Engineer: What is the target?

Analyst: A glutathione/glutaredoxin-dependent arsenate reductase from a flowering plant. The site is a mostly helical surface with adjoining loops, mixing hydrophobic and charged side chains.

Engineer: The target's sequence is: MARKGVSYVSAAQLVSLSGDPRVAIVDVRDEERSYDGHIAGSHHYASDAFAERMPDLVQATAAKETLVFHCALTKVRGPSCAQMFHDYLTEAKEESGVKNIMVLERGFNGWELSGRPVCRCKEAPCKGACS

The starting binder, a 71-residue minibinder, is: GEEEEENLSLEELKEQIKMAESNMKFYFIMFLILAKKNGGKYTAAMKKYFEKFIASMKLEKILKRRLKKQQ

A model of the two together, with the target as the first chain:
Amino acid sequence: MARKGVSYVSAAQLVSLSGDPRVAIVDVRDEERSYDGHIAGSHHYASDAFAERMPDLVQATAAKETLVFHCALTKVRGPSCAQMFHDYLTEAKEESGVKNIMVLERGFNGWELSGRPVCRCKEAPCKGACS
Amino acid sequence: GEEEEENLSLEELKEQIKMAESNMKFYFIMFLILAKKNGGKYTAAMKKYFEKFIASMKLEKILKRRLKKQQ
Repeated sequence: MARKGVSYVSAAQLVSLSGDPRVAIVDVRDEERSYDGHIAGSHHYASDAFAERMPDLVQATAAKETLVFHCALTKVRGPSCAQMFHDYLTEAKEESGVKNIMVLERGFNGWELSGRPVCRCKEAPCKGACS
Repeated sequence: GEEEEENLSLEELKEQIKMAESNMKFYFIMFLILAKKNGGKYTAAMKKYFEKFIASMKLEKILKRRLKKQQ
């Protein structure tokens, strides 16, 4: 079955996925990450520079099979960057183990409103040990 | 579609302009990557990305004009 597009996941589904070390979360927010915190372990690839940084993202996620993209509400930036990355991997024939590209429903704001934990560390990338 | 979105909020319109600029950049980058891989020969895939680049540029102009009207 050929991969055709980007799928959506709920915050609850993302929690389940986060137990798998082959899953990476990609935060495409711009300044909001510094003010609002972030999901633990997430990689920051701001949408306004996303296209230039796609090769770096391939390297940063070399061991990953699933990427979950999000922005604040996941209406424009998150889905767009996910689609860009999908097209990049497909058209440029990049060697990548990524099989699934997903988008977090309702973004970071939905994650936070559902009561799930928020990390405020300043590490890049976040190592996931935040409290 | 597009004509029915004339009532976009100011913030939604600004975000769409930013994404149009990002798309322009992405499509041009894809065009260059494919050109390098194809030894400089023009292919159907390259034509597709060049057309998408032009379309995004036109969309950006439309959105910027709409932004001026709302201000």

How do they meet?

Analyst: The binder's first helix runs from the target's V76 and R77, across M54 and M84, to Y88 and A92. Its second helix reaches the target's E91. All structures and binding changes here come from a computational model judging predicted interfaces, not from measurement.

Engineer: What does S22V/I29M do?

Analyst: Both are in the first helix, where S22 grazes the target's S47 and M84, and I29 rests against A51 and E52. The modelled interface improves, making this the running best. V22 packs against the target's D48 and M84, while M29 reaches Y88. Valine plausibly suits the greasy M84 better than serine, though either mutation could be responsible.

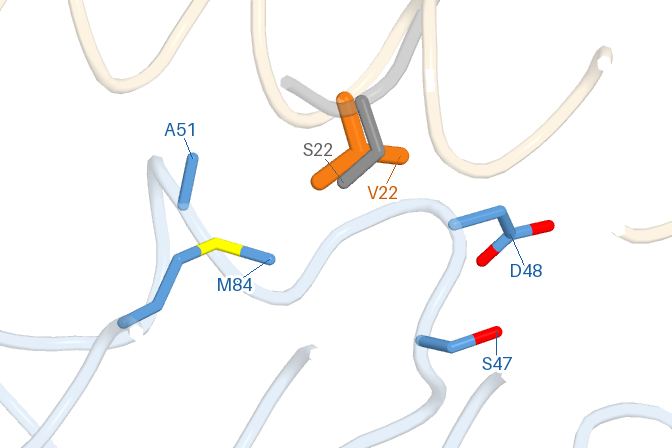
S22V beside the target's S47, D48, A51 and M84, with the old side chain gray, the new one orange and target residues blue. Throughout, dashed lines are the polar contacts of just the one model drawn; some don't hold up in repeat predictions, and the text doesn't count them.

Engineer: And E3M/M19Q on top of that?

Analyst: E3, near the binder's N-terminus, has no lasting contact; M19 lies against the target's V76, R77 and S80. The prediction is essentially unchanged, so neither is kept. M3 stays unengaged. Q19 leaves R77 but hydrogen-bonds to S80, perhaps an even trade.

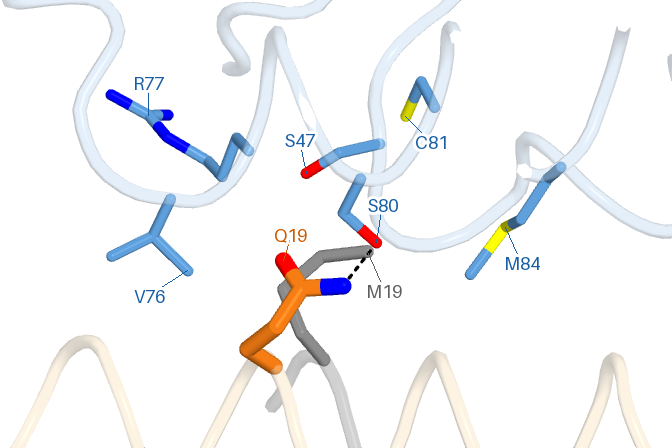
M19Q among target residues including V76, R77 and S80.

Engineer: What about E15D/M30E?

Analyst: E15 touches the target's V76 and forms a salt bridge with R77. Farther along the helix, M30 meets the target's Y88 and E91. The result is a predicted loss. D15 keeps its partners, whereas E30 retains only Y88. Placing an acid near the acidic E91 is the likelier problem, though it isn't isolated.

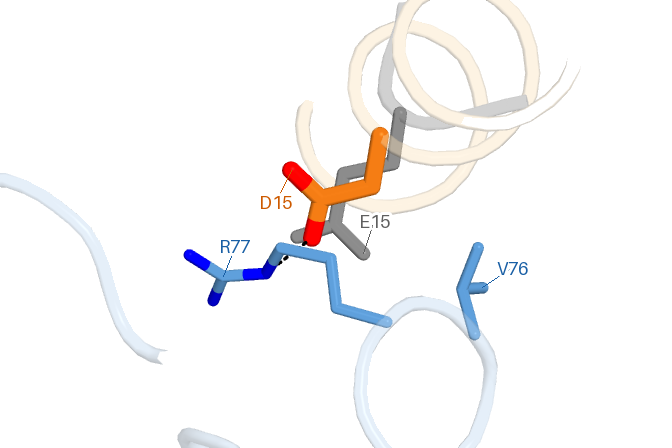
E15D with the target's V76 and R77.

Engineer: How does F28A fare?

Analyst: F28 sits in the first helix without any persistent target contact. Its replacement brings a predicted gain and joins the running best. A28 doesn't engage the target either, and the contacts leave the gain unexplained.

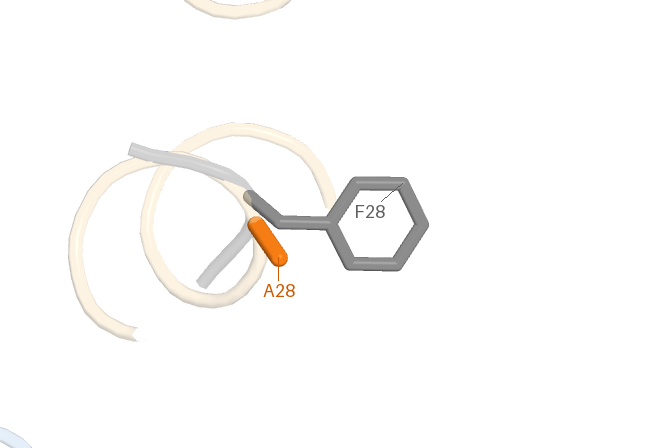
F28A, with no target residue near enough to draw.

Engineer: What happens with K18E/I33A?

Analyst: K18 forms a salt bridge with the target's D30, and I33 brushes Y88 and A92. The modelled interface holds level, and the running best stands. E18 hydrogen-bonds to the target's S47 and the backbone of D48, while A33 loses touch. Those bonds may offset what is given up.

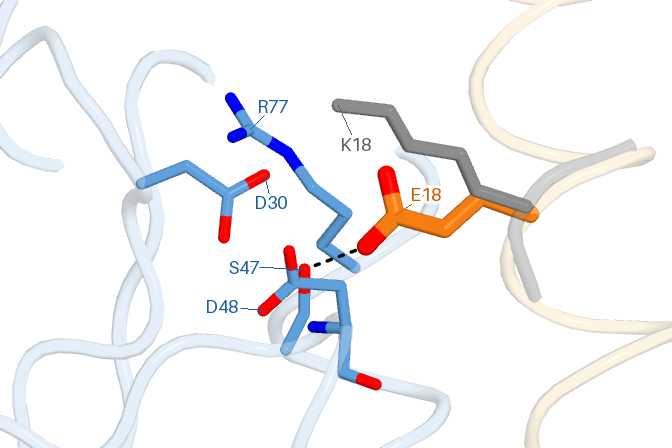
K18E near the target's D30, S47, D48 and R77.

Engineer: And F26V/K37F?

Analyst: F26 nestles mid-site among the target's M54, M84, D87 and Y88; K37 hydrogen-bonds to the backbone of A92. The predicted loss is large, and the binder can no longer be placed reliably. Valine probably underfills the patch, and phenylalanine's side chain cannot make lysine's hydrogen bond, but their shares can't be separated.

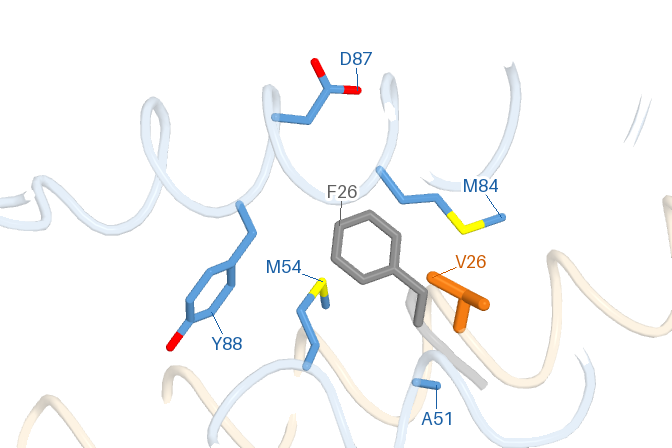
F26V with the target's A51, M54, M84, D87 and Y88.

Engineer: What comes of E15N/M30Q?

Analyst: E15 pairs with the target's R77 and touches V76, though it also lies near the like-charged E32. M30 covers the target's Y88, E91 and A92. The modelled interface deteriorates sharply. N15 merely skims R77, and Q30 skims Y88. Losing a salt bridge and hydrophobic packing together likely loosens both ends of the site.

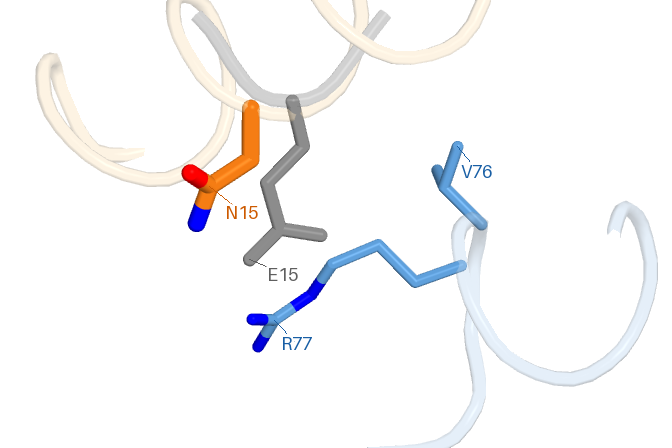
E15N beside the target's V76 and R77.

Engineer: How about Q16N/A45L?

Analyst: Q16 leans on the target's V76, while A45, in the second helix, makes no regular contact. This step gives a predicted gain, and both mutations carry forward. N16 still meets V76, and L45 now lies against the target's E91. Leucine's longer reach is a plausible cause, though it isn't tried alone.

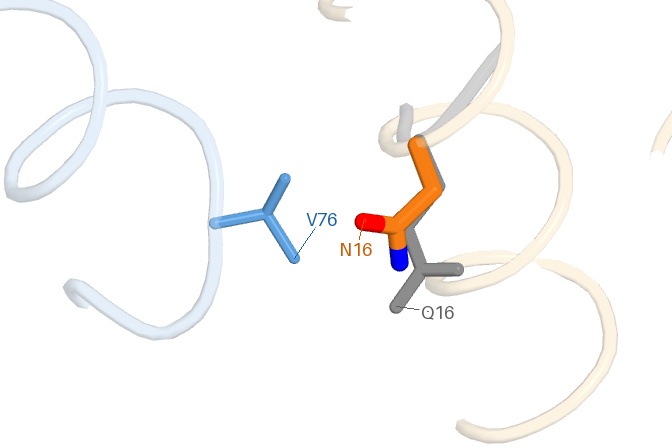
Q16N next to the target's V76.

Engineer: What does M30R do by itself?

Analyst: M30 spans the target's Y88, E91 and A92. A large predicted loss follows. R30 forms a salt bridge with E91, but the packing goes, the binder shifts, and its E15 loses the salt bridge to the target's R77. Apparently a charge pair cannot replace methionine's nonpolar fit.

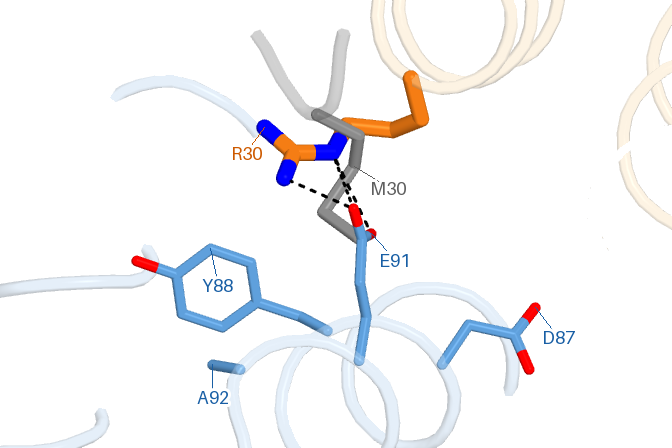
M30R with the target's D87, Y88, E91 and A92.

Engineer: And F26M/M30N?

Analyst: These neighbors on one helical face together cover the target's M54, M84, D87, Y88, E91 and A92. The modelled interface deteriorates severely, leaving no trustworthy placement. Exchanging a rigid ring for a flexible chain, and methionine for a short amide, probably strips away too much central packing.

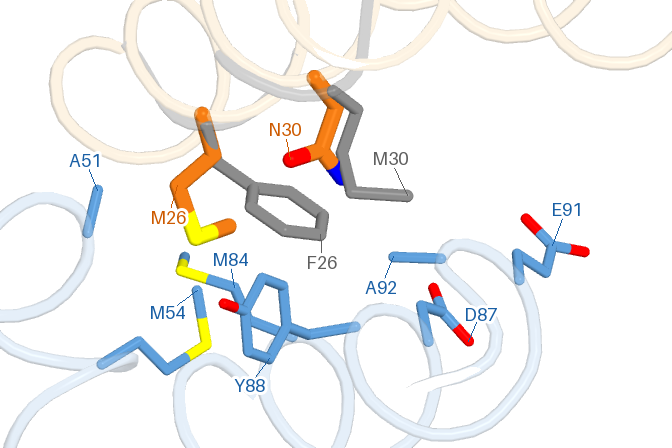
F26M/M30N laid onto the earlier design's pose, near target residues including M54, M84, Y88 and E91.

Engineer: What about F26W?

Analyst: The original ring contacts the target's M54, M84, D87 and Y88. Changing it causes a large predicted loss. W26 keeps M54, M84 and Y88 and trades D87 for A51, while the binder's N16 and M19 lose V76 and S80 respectively. The spot seems to need phenylalanine's particular shape; a bulkier ring may unsettle the helix.

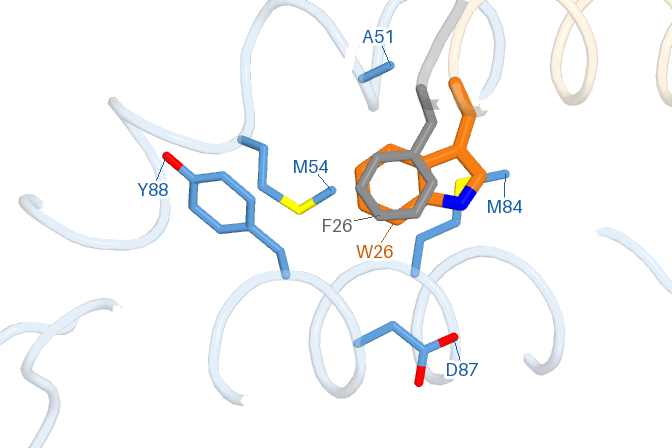
F26W among the target's A51, M54, M84, D87 and Y88.

Engineer: How does L8I/F26Y compare?

Analyst: L8, early in the first helix, is unengaged, and F26 occupies that same central patch. The modelled interface deteriorates. I8 remains uninvolved. Y26 touches the target's M54 and M84 and hydrogen-bonds to the M84 backbone, but loses D87 and Y88. Accommodating the hydroxyl may displace the ring, although L8I could contribute.

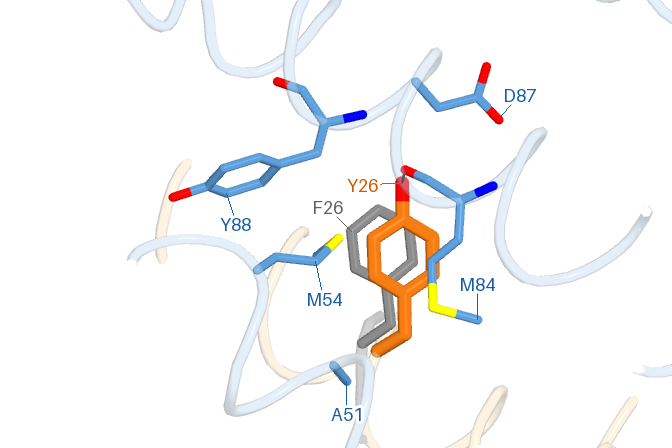
F26Y with the target's A51, M54, M84, D87 and Y88.

Engineer: What of V22L/M30L?

Analyst: V22 sits against the target's D48 and M84, and M30 against Y88, E91 and A92. The model predicts a large loss. The binder shifts, with L22 only grazing S47, D48 and M84, and L30 meeting D87 and E91 but leaving Y88 and A92. Both remain hydrophobic, so shape probably matters at one or both positions.

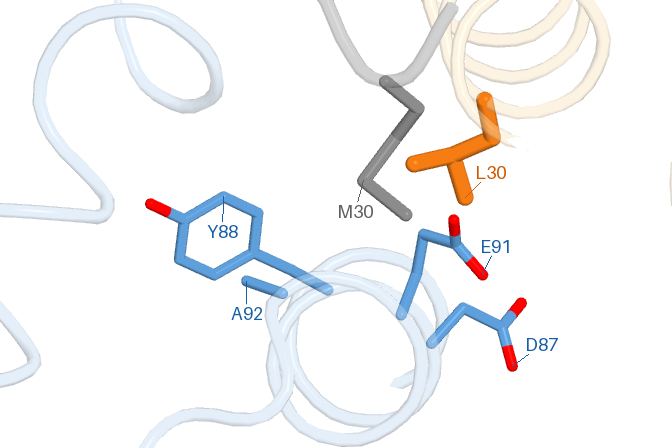
M30L beside the target's D87, Y88, E91 and A92.

Engineer: And I33A alone?

Analyst: I33 has only light contact with the target's Y88 and A92. The outcome is a predicted loss. A33 reaches neither, so even that light touch may count. K18E may have compensated earlier, though the running best has changed since.

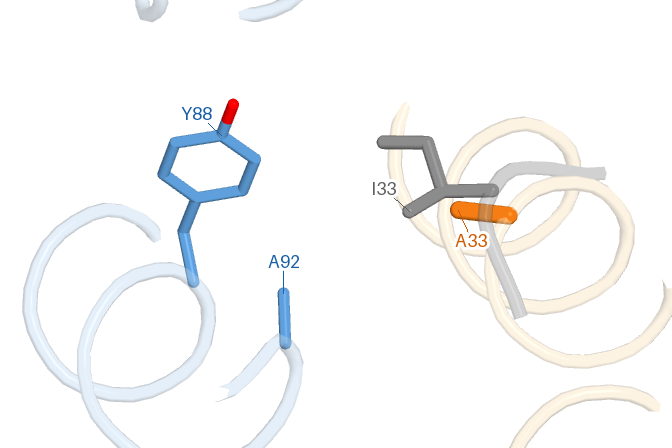
I33A near the target's Y88 and A92.

Engineer: What happens with L8I/Y49R?

Analyst: L8 is away from the contacts; Y49, in the second helix, rests against the target's E91 and hydrogen-bonds to it. The modelled interface deteriorates greatly. I8 still makes no contact. R49 forms a salt bridge with E91, while the binder's K48 loses its own. Tyrosine's ring may fit better than another positive charge, but L8I's part is unresolved.

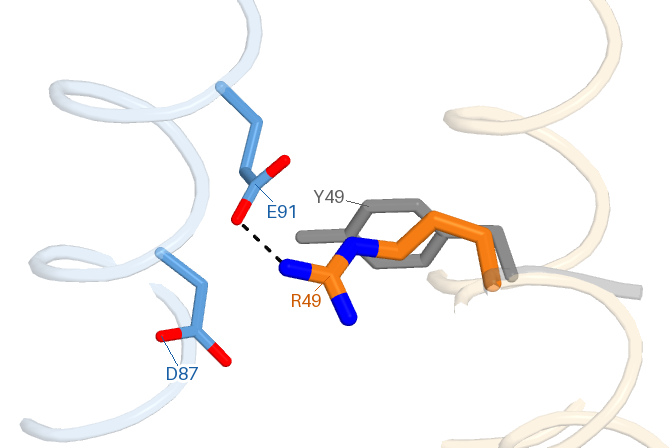
Y49R with the target's D87 and E91.

Engineer: How does M29Q do?

Analyst: In the running best, M29 just brushes the target's A51. There is no appreciable predicted change, so methionine stays. Q29 packs against A51 and hydrogen-bonds to its backbone, suggesting that this position accepts a polar side chain without profiting from it.

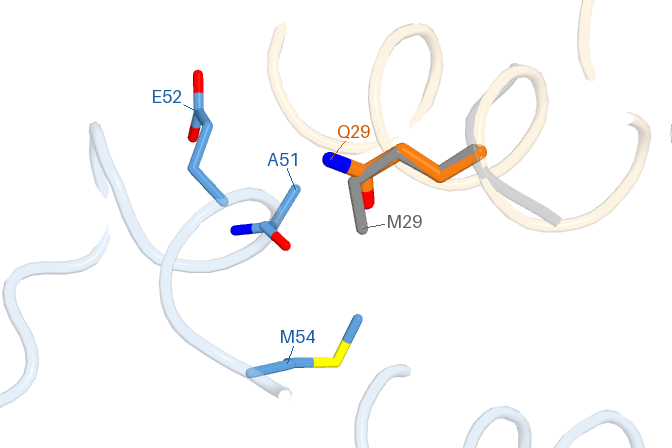
M29Q near the target's A51, E52 and M54.

Engineer: And L8K/K48R?

Analyst: L8 has no target partner, while K48, in the second helix, pairs with the target's E91. The prediction stays about even, and neither mutation is adopted. K8 and R48 make no lasting contacts, and the binder's E12 loses its salt bridge to the target's K75. Those two salt bridges appear dispensable.

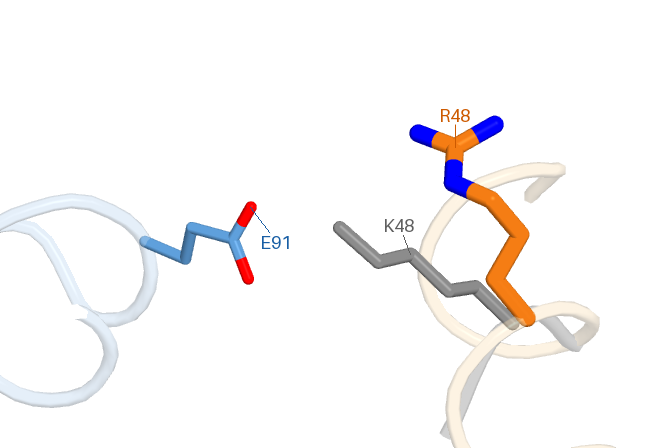
K48R beside the target's E91.

Engineer: Which design is best overall?

Analyst: The one carrying Q16N/S22V/F28A/I29M/A45L, with a confidently modelled interface and a large predicted gain over the start. Its sequence is: GEEEEENLSLEELKENIKMAEVNMKFYAMMFLILAKKNGGKYTALMKKYFEKFIASMKLEKILKRRLKKQQ

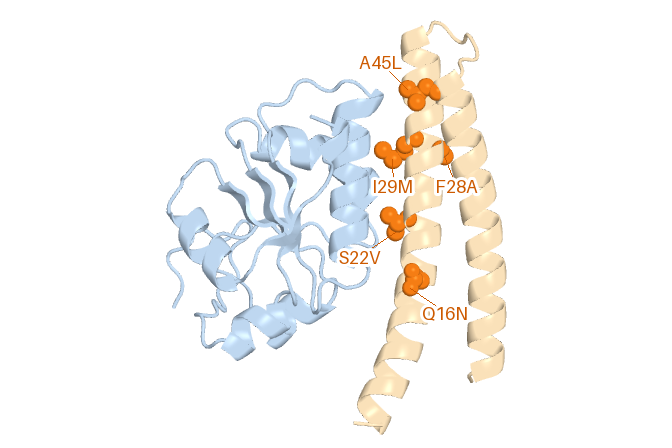
The final complex, with the target pale blue, the binder pale orange and side chains that differ from the start as orange spheres.

Engineer: What does this target want from a binder?

Analyst: The predictions favor a closely fitted hydrophobic center: the binder's F26 against the target's M54, M84 and Y88, and its M30 across Y88, E91 and A92. Every variant changing either fares worse, and single mutations implicate both. Isoleucine is preferred to alanine at 33, and compact valine at 22 appears helpful.

Around that center, they favor an acid at binder position 15 facing the target's R77, with L45 and Y49 against the target's E91, though that evidence comes from paired mutations. Alanine beats phenylalanine at 28 for unclear reasons, and positions 19 and 29 seem to tolerate glutamine.

They disfavor resizing the ring at 26, putting charged or polar side chains at 30, and giving up central packing for a new salt bridge or hydrogen bond.